# Mutations in a minibinder against a T9SS type A sorting domain

The binder covered a mixed surface on the T9SS type A sorting domain-containing protein from Emticicia sp. CRIBPO. Strands presented a tyrosine and isoleucines along with a pair of arginines, loops offered polar side chains and exposed backbone, and a helix near the N terminus added further nonpolar surface.

Target sequence: DYSKTETILIDAQSIQWVSLYPNPVTDYFALKADESMVIRRVDIYDQKGNLVLSTQEKPFTRINVEKLNAGIYQVKVTGNEGEISIQRMVKK

Starting sequence of the 80-residue minibinder: SKFAKELYEEGAKLLIEVLEKGKDNYSEKELKKEVKKTLKPYVNDVYANIIQHVLTDPELDDKELIKAFKSVLDYIAKNQ

Structure prediction before any mutation:
Amino acid sequence: DYSKTETILIDAQSIQWVSLYPNPVTDYFALKADESMVIRRVDIYDQKGNLVLSTQEKPFTRINVEKLNAGIYQVKVTGNEGEISIQRMVKK
Amino acid sequence: SKFAKELYEEGAKLLIEVLEKGKDNYSEKELKKEVKKTLKPYVNDVYANIIQHVLTDPELDDKELIKAFKSVLDYIAKNQ
């Protein structure tokens, strides 16, 4: 059944499971995951698509972005079971 | 929406191809080209790079990869 090969992707429900604050951020931001979720890694991409920060250091409550230039970034948060949350971060 | 439907359809084709061939059978350059070629009408360079990084993430097994890939497409569709 050809519809089965395409349903792998459609059946998964995406949920927002982490919040990022403050946004805009100056020096540090925090991530707070839903109670049952565990953050494995945080990756930050600039507007050109370059990976500019990647960290697995816990806790994720004070992530240092002082060295990043002001601008807009995509913050990809990866959970222990492959959960992904991507959020737009404004760096001042 | 029509954009989201097409994004998911083309994204599913890409993911299935990668899962069937195995991500270890792609060079980084080949996979980046394939992502951009397949999804070009729907994604910019930032999103294409994020997708490529997900597809090559050594810490994701196939189940996790499917979930992660879906989450990236959901984000793109929401932020069209």

In the starting complex, binder helix 3 lay against target Y45 and the loop from Q47 to G49, while helix 4 ran across target E81 to I86. The loop between these helices brought binder D57 and E59 to target R41, and helix 1 rested on the target's N-terminal helix.

Each step was compared with the reference, the best design up to that point, and its mutations were carried forward only if it became the new reference. All structures and outcomes described here are computational predictions, and none has been checked by experiment.

## Step 1: E64Q

E64Q, in helix 4, was predicted to improve binding and entered the reference. The glutamate had formed a salt bridge with target R40 and lain against E81 and G82, whereas glutamine kept only the E81 contact. Binder D57 now paired with target R40, and binder E59 packed against that arginine while losing hydrogen bonds to it and to target Q56. Removing a negative charge beside target E81 may have helped, since other binder acids could serve the arginine.

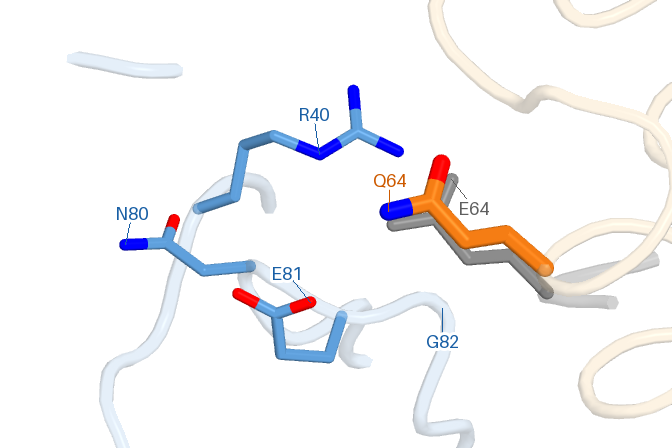
E64Q with target R40, N80, E81 and G82, showing the old side chain in gray, the new one in orange and target residues in blue. The close-ups each come from a single predicted structure, whose polar contacts are dashed; the text goes by what most predictions agree on, which may be fewer bonds.

## Step 2: I50S

With I50S, in helix 3, predicted binding was far weaker, and the mutation was dropped. The isoleucine had rested on the ring of target Y45, but the serine variant could not be placed reliably on the target. A small hydroxyl side chain probably could not replace the nonpolar bulk that seated this helix.

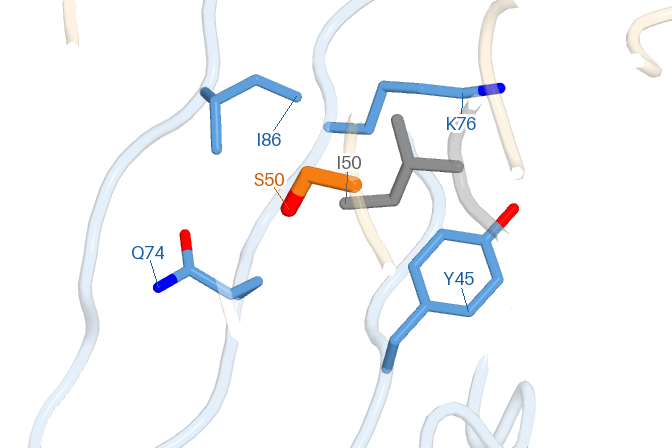
I50S with target Y45, Q74, K76 and I86.

## Step 3: E59D

The loop mutation E59D left predicted affinity about the same and was not kept. Like glutamate, aspartate lay against target R40 and formed a salt bridge with it, suggesting that the flexible arginine could accommodate an acid of either length.

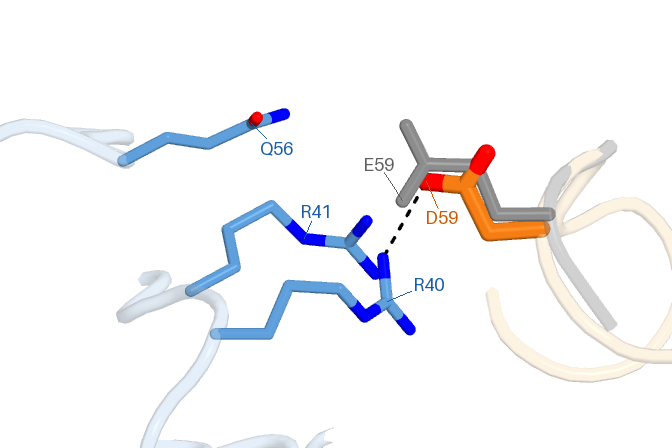
E59D with target R40, R41 and Q56.

## Step 4: D74S

D74S, in helix 4, came out ahead in the prediction and joined E64Q in the reference. Aspartate had packed against target Q13 and S14 and hydrogen-bonded to the side chain and backbone of S14, while serine only grazed these residues. Helix 1 also lost contacts, so the contact changes did not explain the gain. One possibility is that partly burying the carboxylate had cost more than its hydrogen bonds returned.

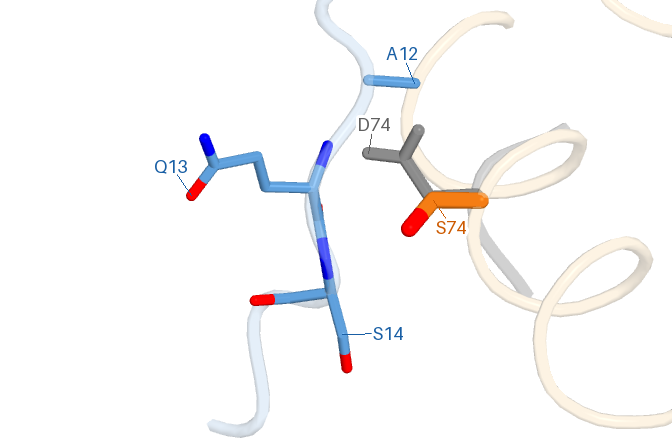
D74S with target A12, Q13 and S14.

## Step 5: A12S

A12S, in binder helix 1, ranked level with the reference and was set aside. Neither alanine nor serine made a lasting contact with the target, so the added hydroxyl apparently had little to gain or disturb.

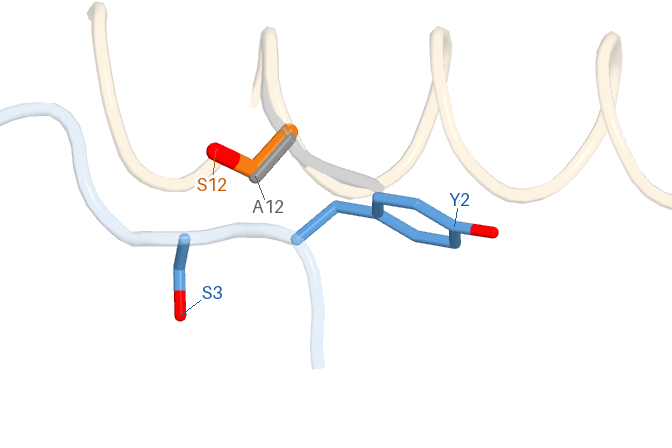
Binder A12S with target Y2 and S3, the old binder superimposed on the new pose.

## Step 6: Q64E

The reversion Q64E decreased predicted affinity, and glutamine stayed. Glutamate remained against target E81 and recovered its salt bridge with R40. Binder E59, however, lost its own salt bridge and packing with that arginine, forming hydrogen bonds to it and to target Q56 instead. The restored ion pair thus seemed merely to replace another.

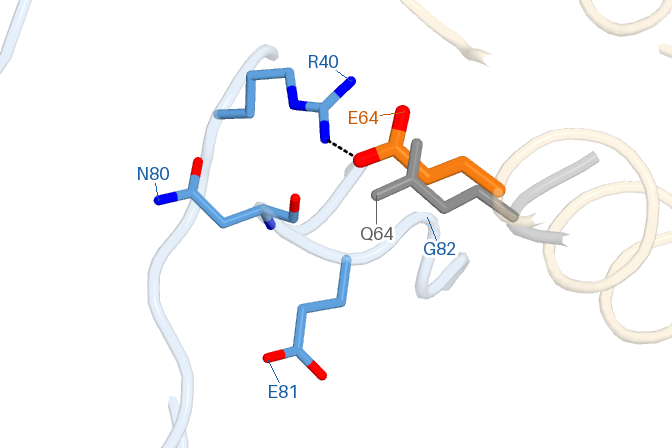
Q64E with target R40, N80, E81 and G82.

## Step 7: S71D

S71D, in helix 4, made no appreciable difference to predicted binding, leaving the reference unchanged. Aspartate preserved serine's contact with target I84 and added a hydrogen bond to its backbone. Meanwhile, binder E59 exchanged its salt bridge with target R40 for a backbone hydrogen bond, which may have offset any benefit.

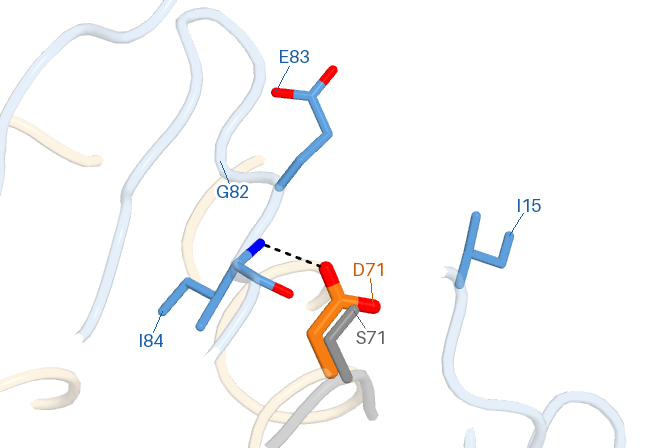
S71D with target I15, G82, E83 and I84.

## Step 8: V46S and K70D

V46S in helix 3 and K70D in helix 4 together came out far behind in the prediction and were discarded. Valine had fitted against target Q47, G49 and Q74, but serine reached only K48, and the hydrogen bond from binder N49 moved from the backbone of target G49 to that of K48. Lysine had brushed target T7, I8 and A12, while aspartate found no regular partner. Helix 3 may have slipped without the valine, although the charge reversal could also have contributed.

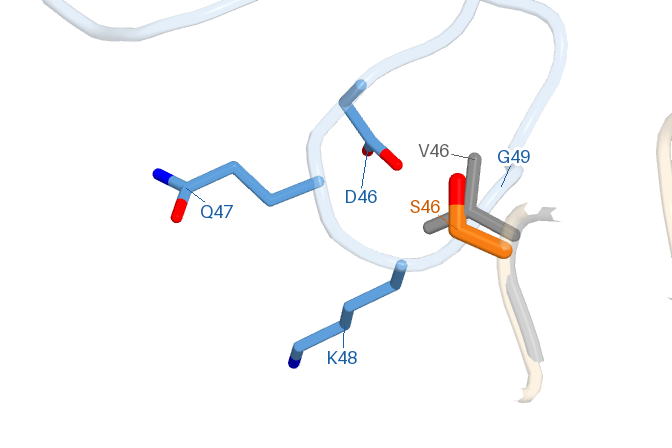
V46S with target D46, Q47, K48 and G49, the old binder superimposed on the new pose.

## Step 9: A12S and Q64E

Combining A12S with Q64E was predicted to impair binding, so neither was retained. The serine only skimmed target L9. Glutamate again paired with target R40, and binder E59 no longer packed against that arginine. Since A12S alone had been neutral and Q64E alone unfavorable against this same reference, the glutamate was the likelier cause.

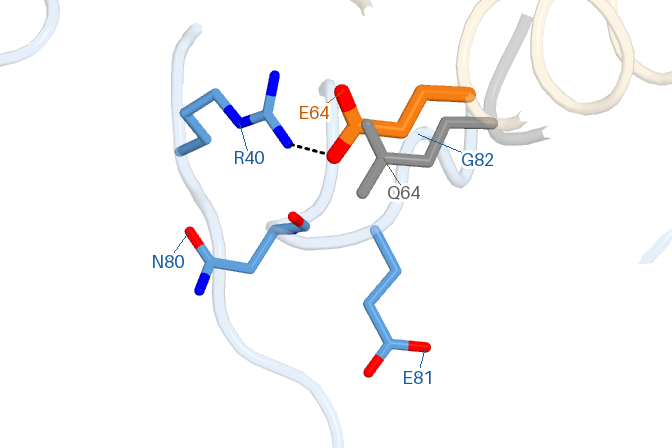
Q64E beside target R40, N80, E81 and G82.

## Step 10: H53D and S71D

H53D in helix 3 and S71D in helix 4 together increased predicted affinity, and both entered the reference. Binder D53 kept the packing and hydrogen bond that histidine had made with target Y45; a carboxylate is a good acceptor for a tyrosine hydroxyl. Binder D71 added a hydrogen bond to the backbone of target I84. Elsewhere, binder I50 reached target I86, and binder K67 lost its salt bridge with target E83. Because S71D alone had been neutral, the gain presumably required H53D, either by itself or in combination.

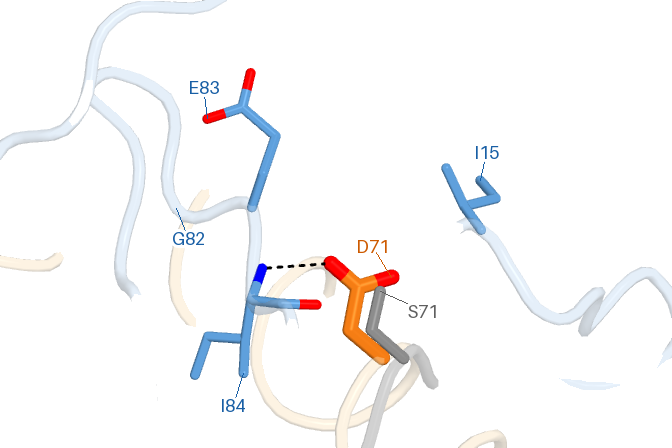
S71D beside target I15, G82, E83 and I84.

## Step 11: L60K

L60K, in the loop before helix 4, ranked lower and was rejected. Leucine had made only glancing contact with target R40 and G82, whereas lysine brought a positive charge close to R40 and R41. The backbone hydrogen bond between binder A68 and target G82 also disappeared. Repulsion from the arginines was a plausible cause.

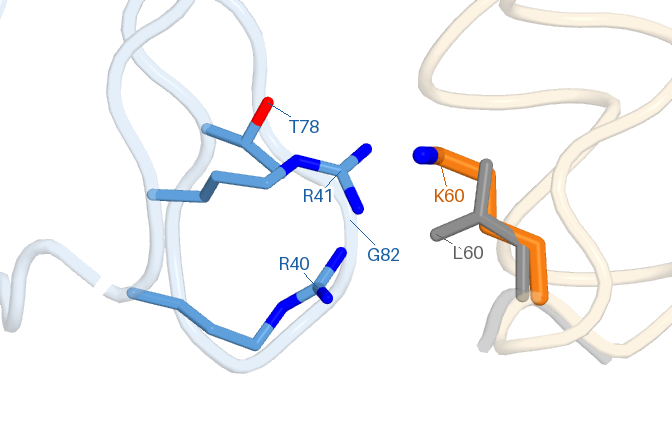
L60K with target R40, R41, T78 and G82.

## Step 12: Q64E and A68S

With Q64E and A68S, both in helix 4, predicted binding was essentially unchanged, and the reference stood. Serine kept alanine's contacts with target G82 and I84 and added a hydrogen bond to the G82 backbone. Glutamate took over the salt bridge to target R40 from binder E59. This step alone could not distinguish two neutral mutations from two that cancelled.

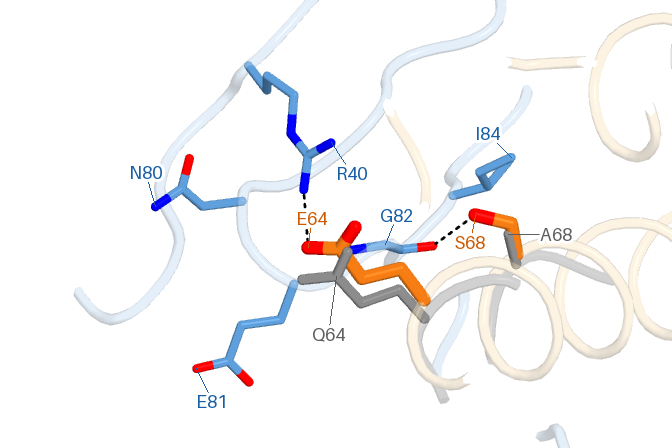
Q64E and A68S with target R40, N80, E81, G82 and I84.

## Step 13: A12S and K33E

A12S in helix 1 and K33E in helix 2 ranked about even with the reference and were not adopted. Binder A12 by now lay against target T5 and L9, and serine did likewise. Binder position 33 had no persistent target contact with either charge, which probably explained its tolerance.

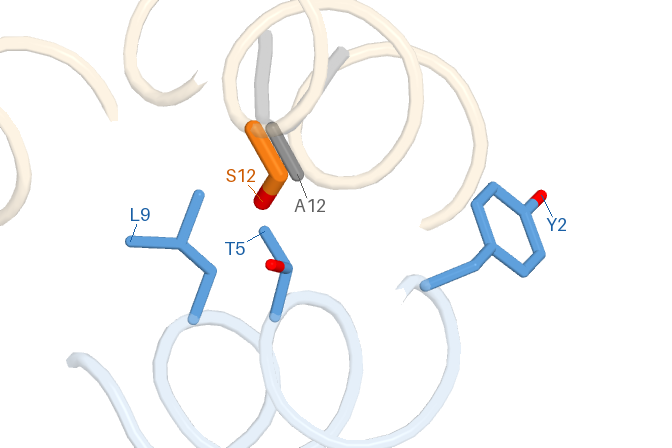
Binder A12S with target Y2, T5 and L9.

## Step 14: K13F and D71L

Predicted affinity decreased sharply with K13F in helix 1 and D71L in helix 4, and both were dropped. Phenylalanine lost the contact that lysine had made with target Y2. Leucine touched target A12, E83 and I84, but its side chain could not hydrogen-bond to the I84 backbone. Binder I50 also lost target I86, and binder E59 lost target R41 and Q56, although salt bridges formed elsewhere. Covering polar backbone with a bulky nonpolar group may have been costly, but neither mutation was tested alone.

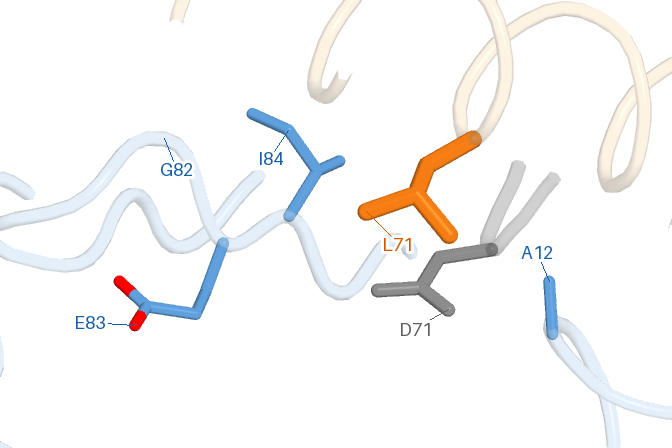
D71L with target A12, G82, E83 and I84.

## Step 15: A12S

Tried alone on the updated reference, A12S again left predicted binding about the same and was not kept. Serine held alanine's contact with target L9 but lost T5, while binder I16 gained target E6, and binder E20 and D62 reached target Y2. This edge of the interface seemed able to rearrange at little cost.

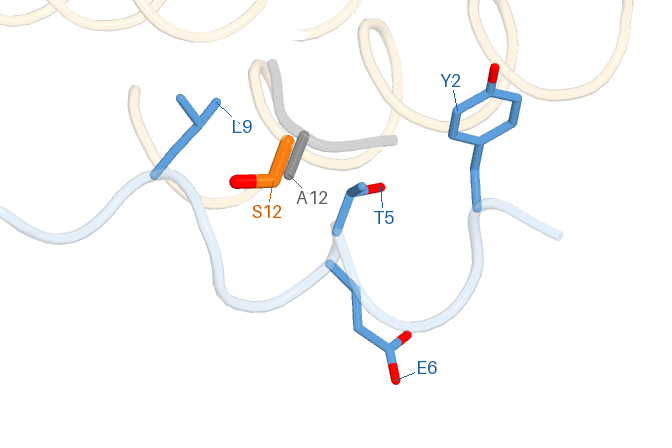
Binder A12S with target Y2, T5, E6 and L9.

## Step 16: Q64E

Q64E this time came out level in the prediction, and glutamine was retained. Glutamate stayed against target E81, added G82 and once more replaced binder E59 in the salt bridge with target R40. A similar exchange had accompanied a penalty before H53D and S71D were present, and the contacts did not reveal why that penalty had faded.

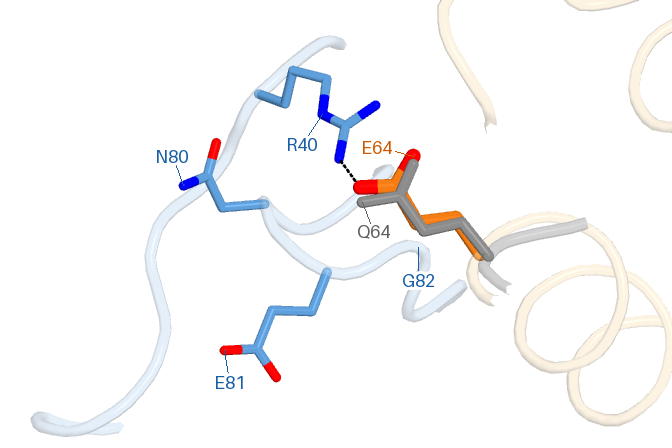
Q64E alongside target R40, N80, E81 and G82.

## Step 17: N49S and V72M

N49S in helix 3 with V72M in helix 4 gave weaker predicted binding, and the pair was discarded. Serine preserved asparagine's hydrogen bond to the backbone of target G49 and also touched Y45. Valine had spanned target I84 and I86, but methionine met only I86, which binder I50 no longer reached. The longer side chain may have disturbed this nonpolar cluster, though its effect could not be separated from that of N49S.

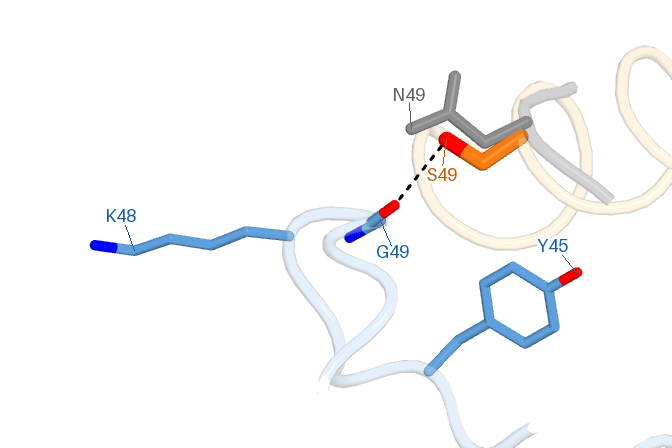
N49S with target Y45, K48 and G49.

## Step 18: A68S

A68S by itself had little effect on predicted affinity and was not carried forward. Serine maintained the backbone pairing with target G82 and the packing on I84, and added a hydrogen bond to the G82 backbone. That bond may only have repaid the cost of taking the hydroxyl out of water.

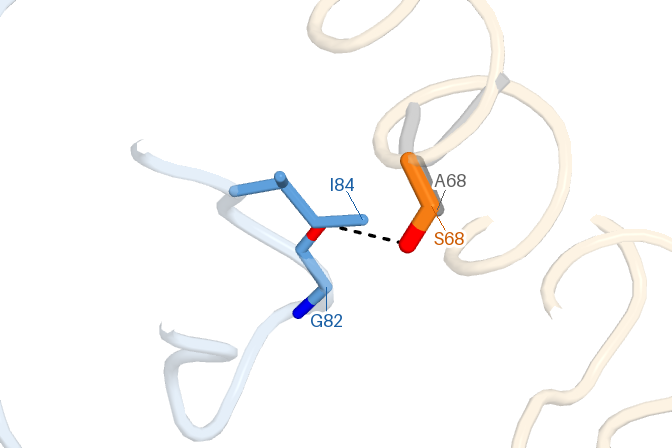
A68S with target G82 and I84.

## Step 19: L15N

L15N, in helix 1, came out behind in the prediction and was rejected. Neither residue engaged the target consistently, so direct contacts offered no explanation, although binder A68 lost its backbone hydrogen bond with target G82. Asparagine is more polar than leucine and a poorer helix former, and it may have unsettled the binder's own fold.

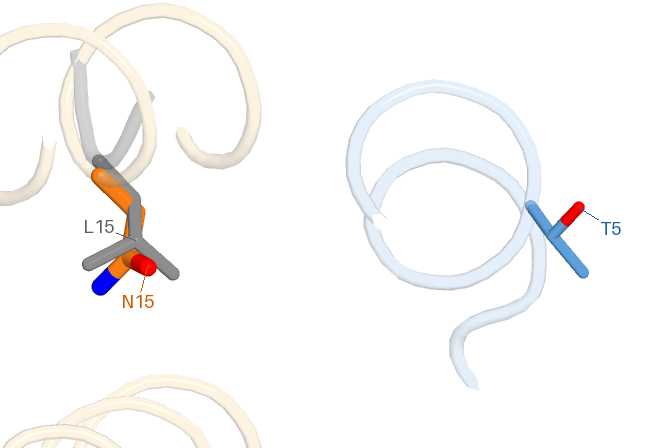
L15N with target T5.

## The design carrying H53D, E64Q, S71D and D74S

The best design overall was the reference established in step 10. With these four mutations, it ranked far higher than the starting design.

Final sequence: SKFAKELYEEGAKLLIEVLEKGKDNYSEKELKKEVKKTLKPYVNDVYANIIQDVLTDPELDDKQLIKAFKDVLSYIAKNQ

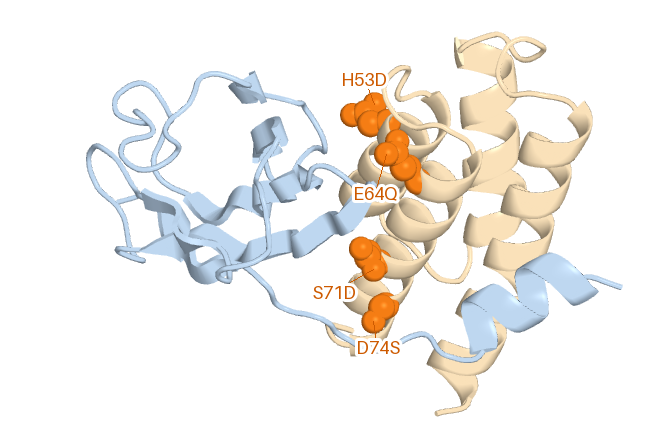
The whole final complex, with the target in pale blue, the binder in pale orange and the side chains changed by H53D, E64Q, S71D and D74S as orange spheres.

## What the target asked of a binder

The predictions favored a nonpolar center, with binder I50 on target Y45 and I86, binder V72 on target I84 and I86, and binder V46 against target Q47, G49 and Q74. The case for a branched hydrophobic side chain was clearest at position 50, since the valines were changed only alongside other residues.

Around this center, the favored side chains were short and polar: the combination of binder D53, bonded to target Y45, and binder D71, bonded to the backbone of target I84, along with serine in place of aspartate at binder position 74. Target R40 and R41 were met by an acidic binder loop containing D57 and either acid at position 59. At binder position 64, glutamine ranked above or level with glutamate, depending on the background. Binder positions 12 and 68 accepted alanine or serine.

The predictions argued against a small polar residue at binder position 50, a positive charge at position 60 near the target's arginines, and asparagine in place of binder L15. They also disfavored the pairs V46S with K70D, K13F with D71L and, less strongly, N49S with V72M. An added hydrogen bond or salt bridge did not reliably raise predicted affinity, and each had to be weighed against the contacts it displaced.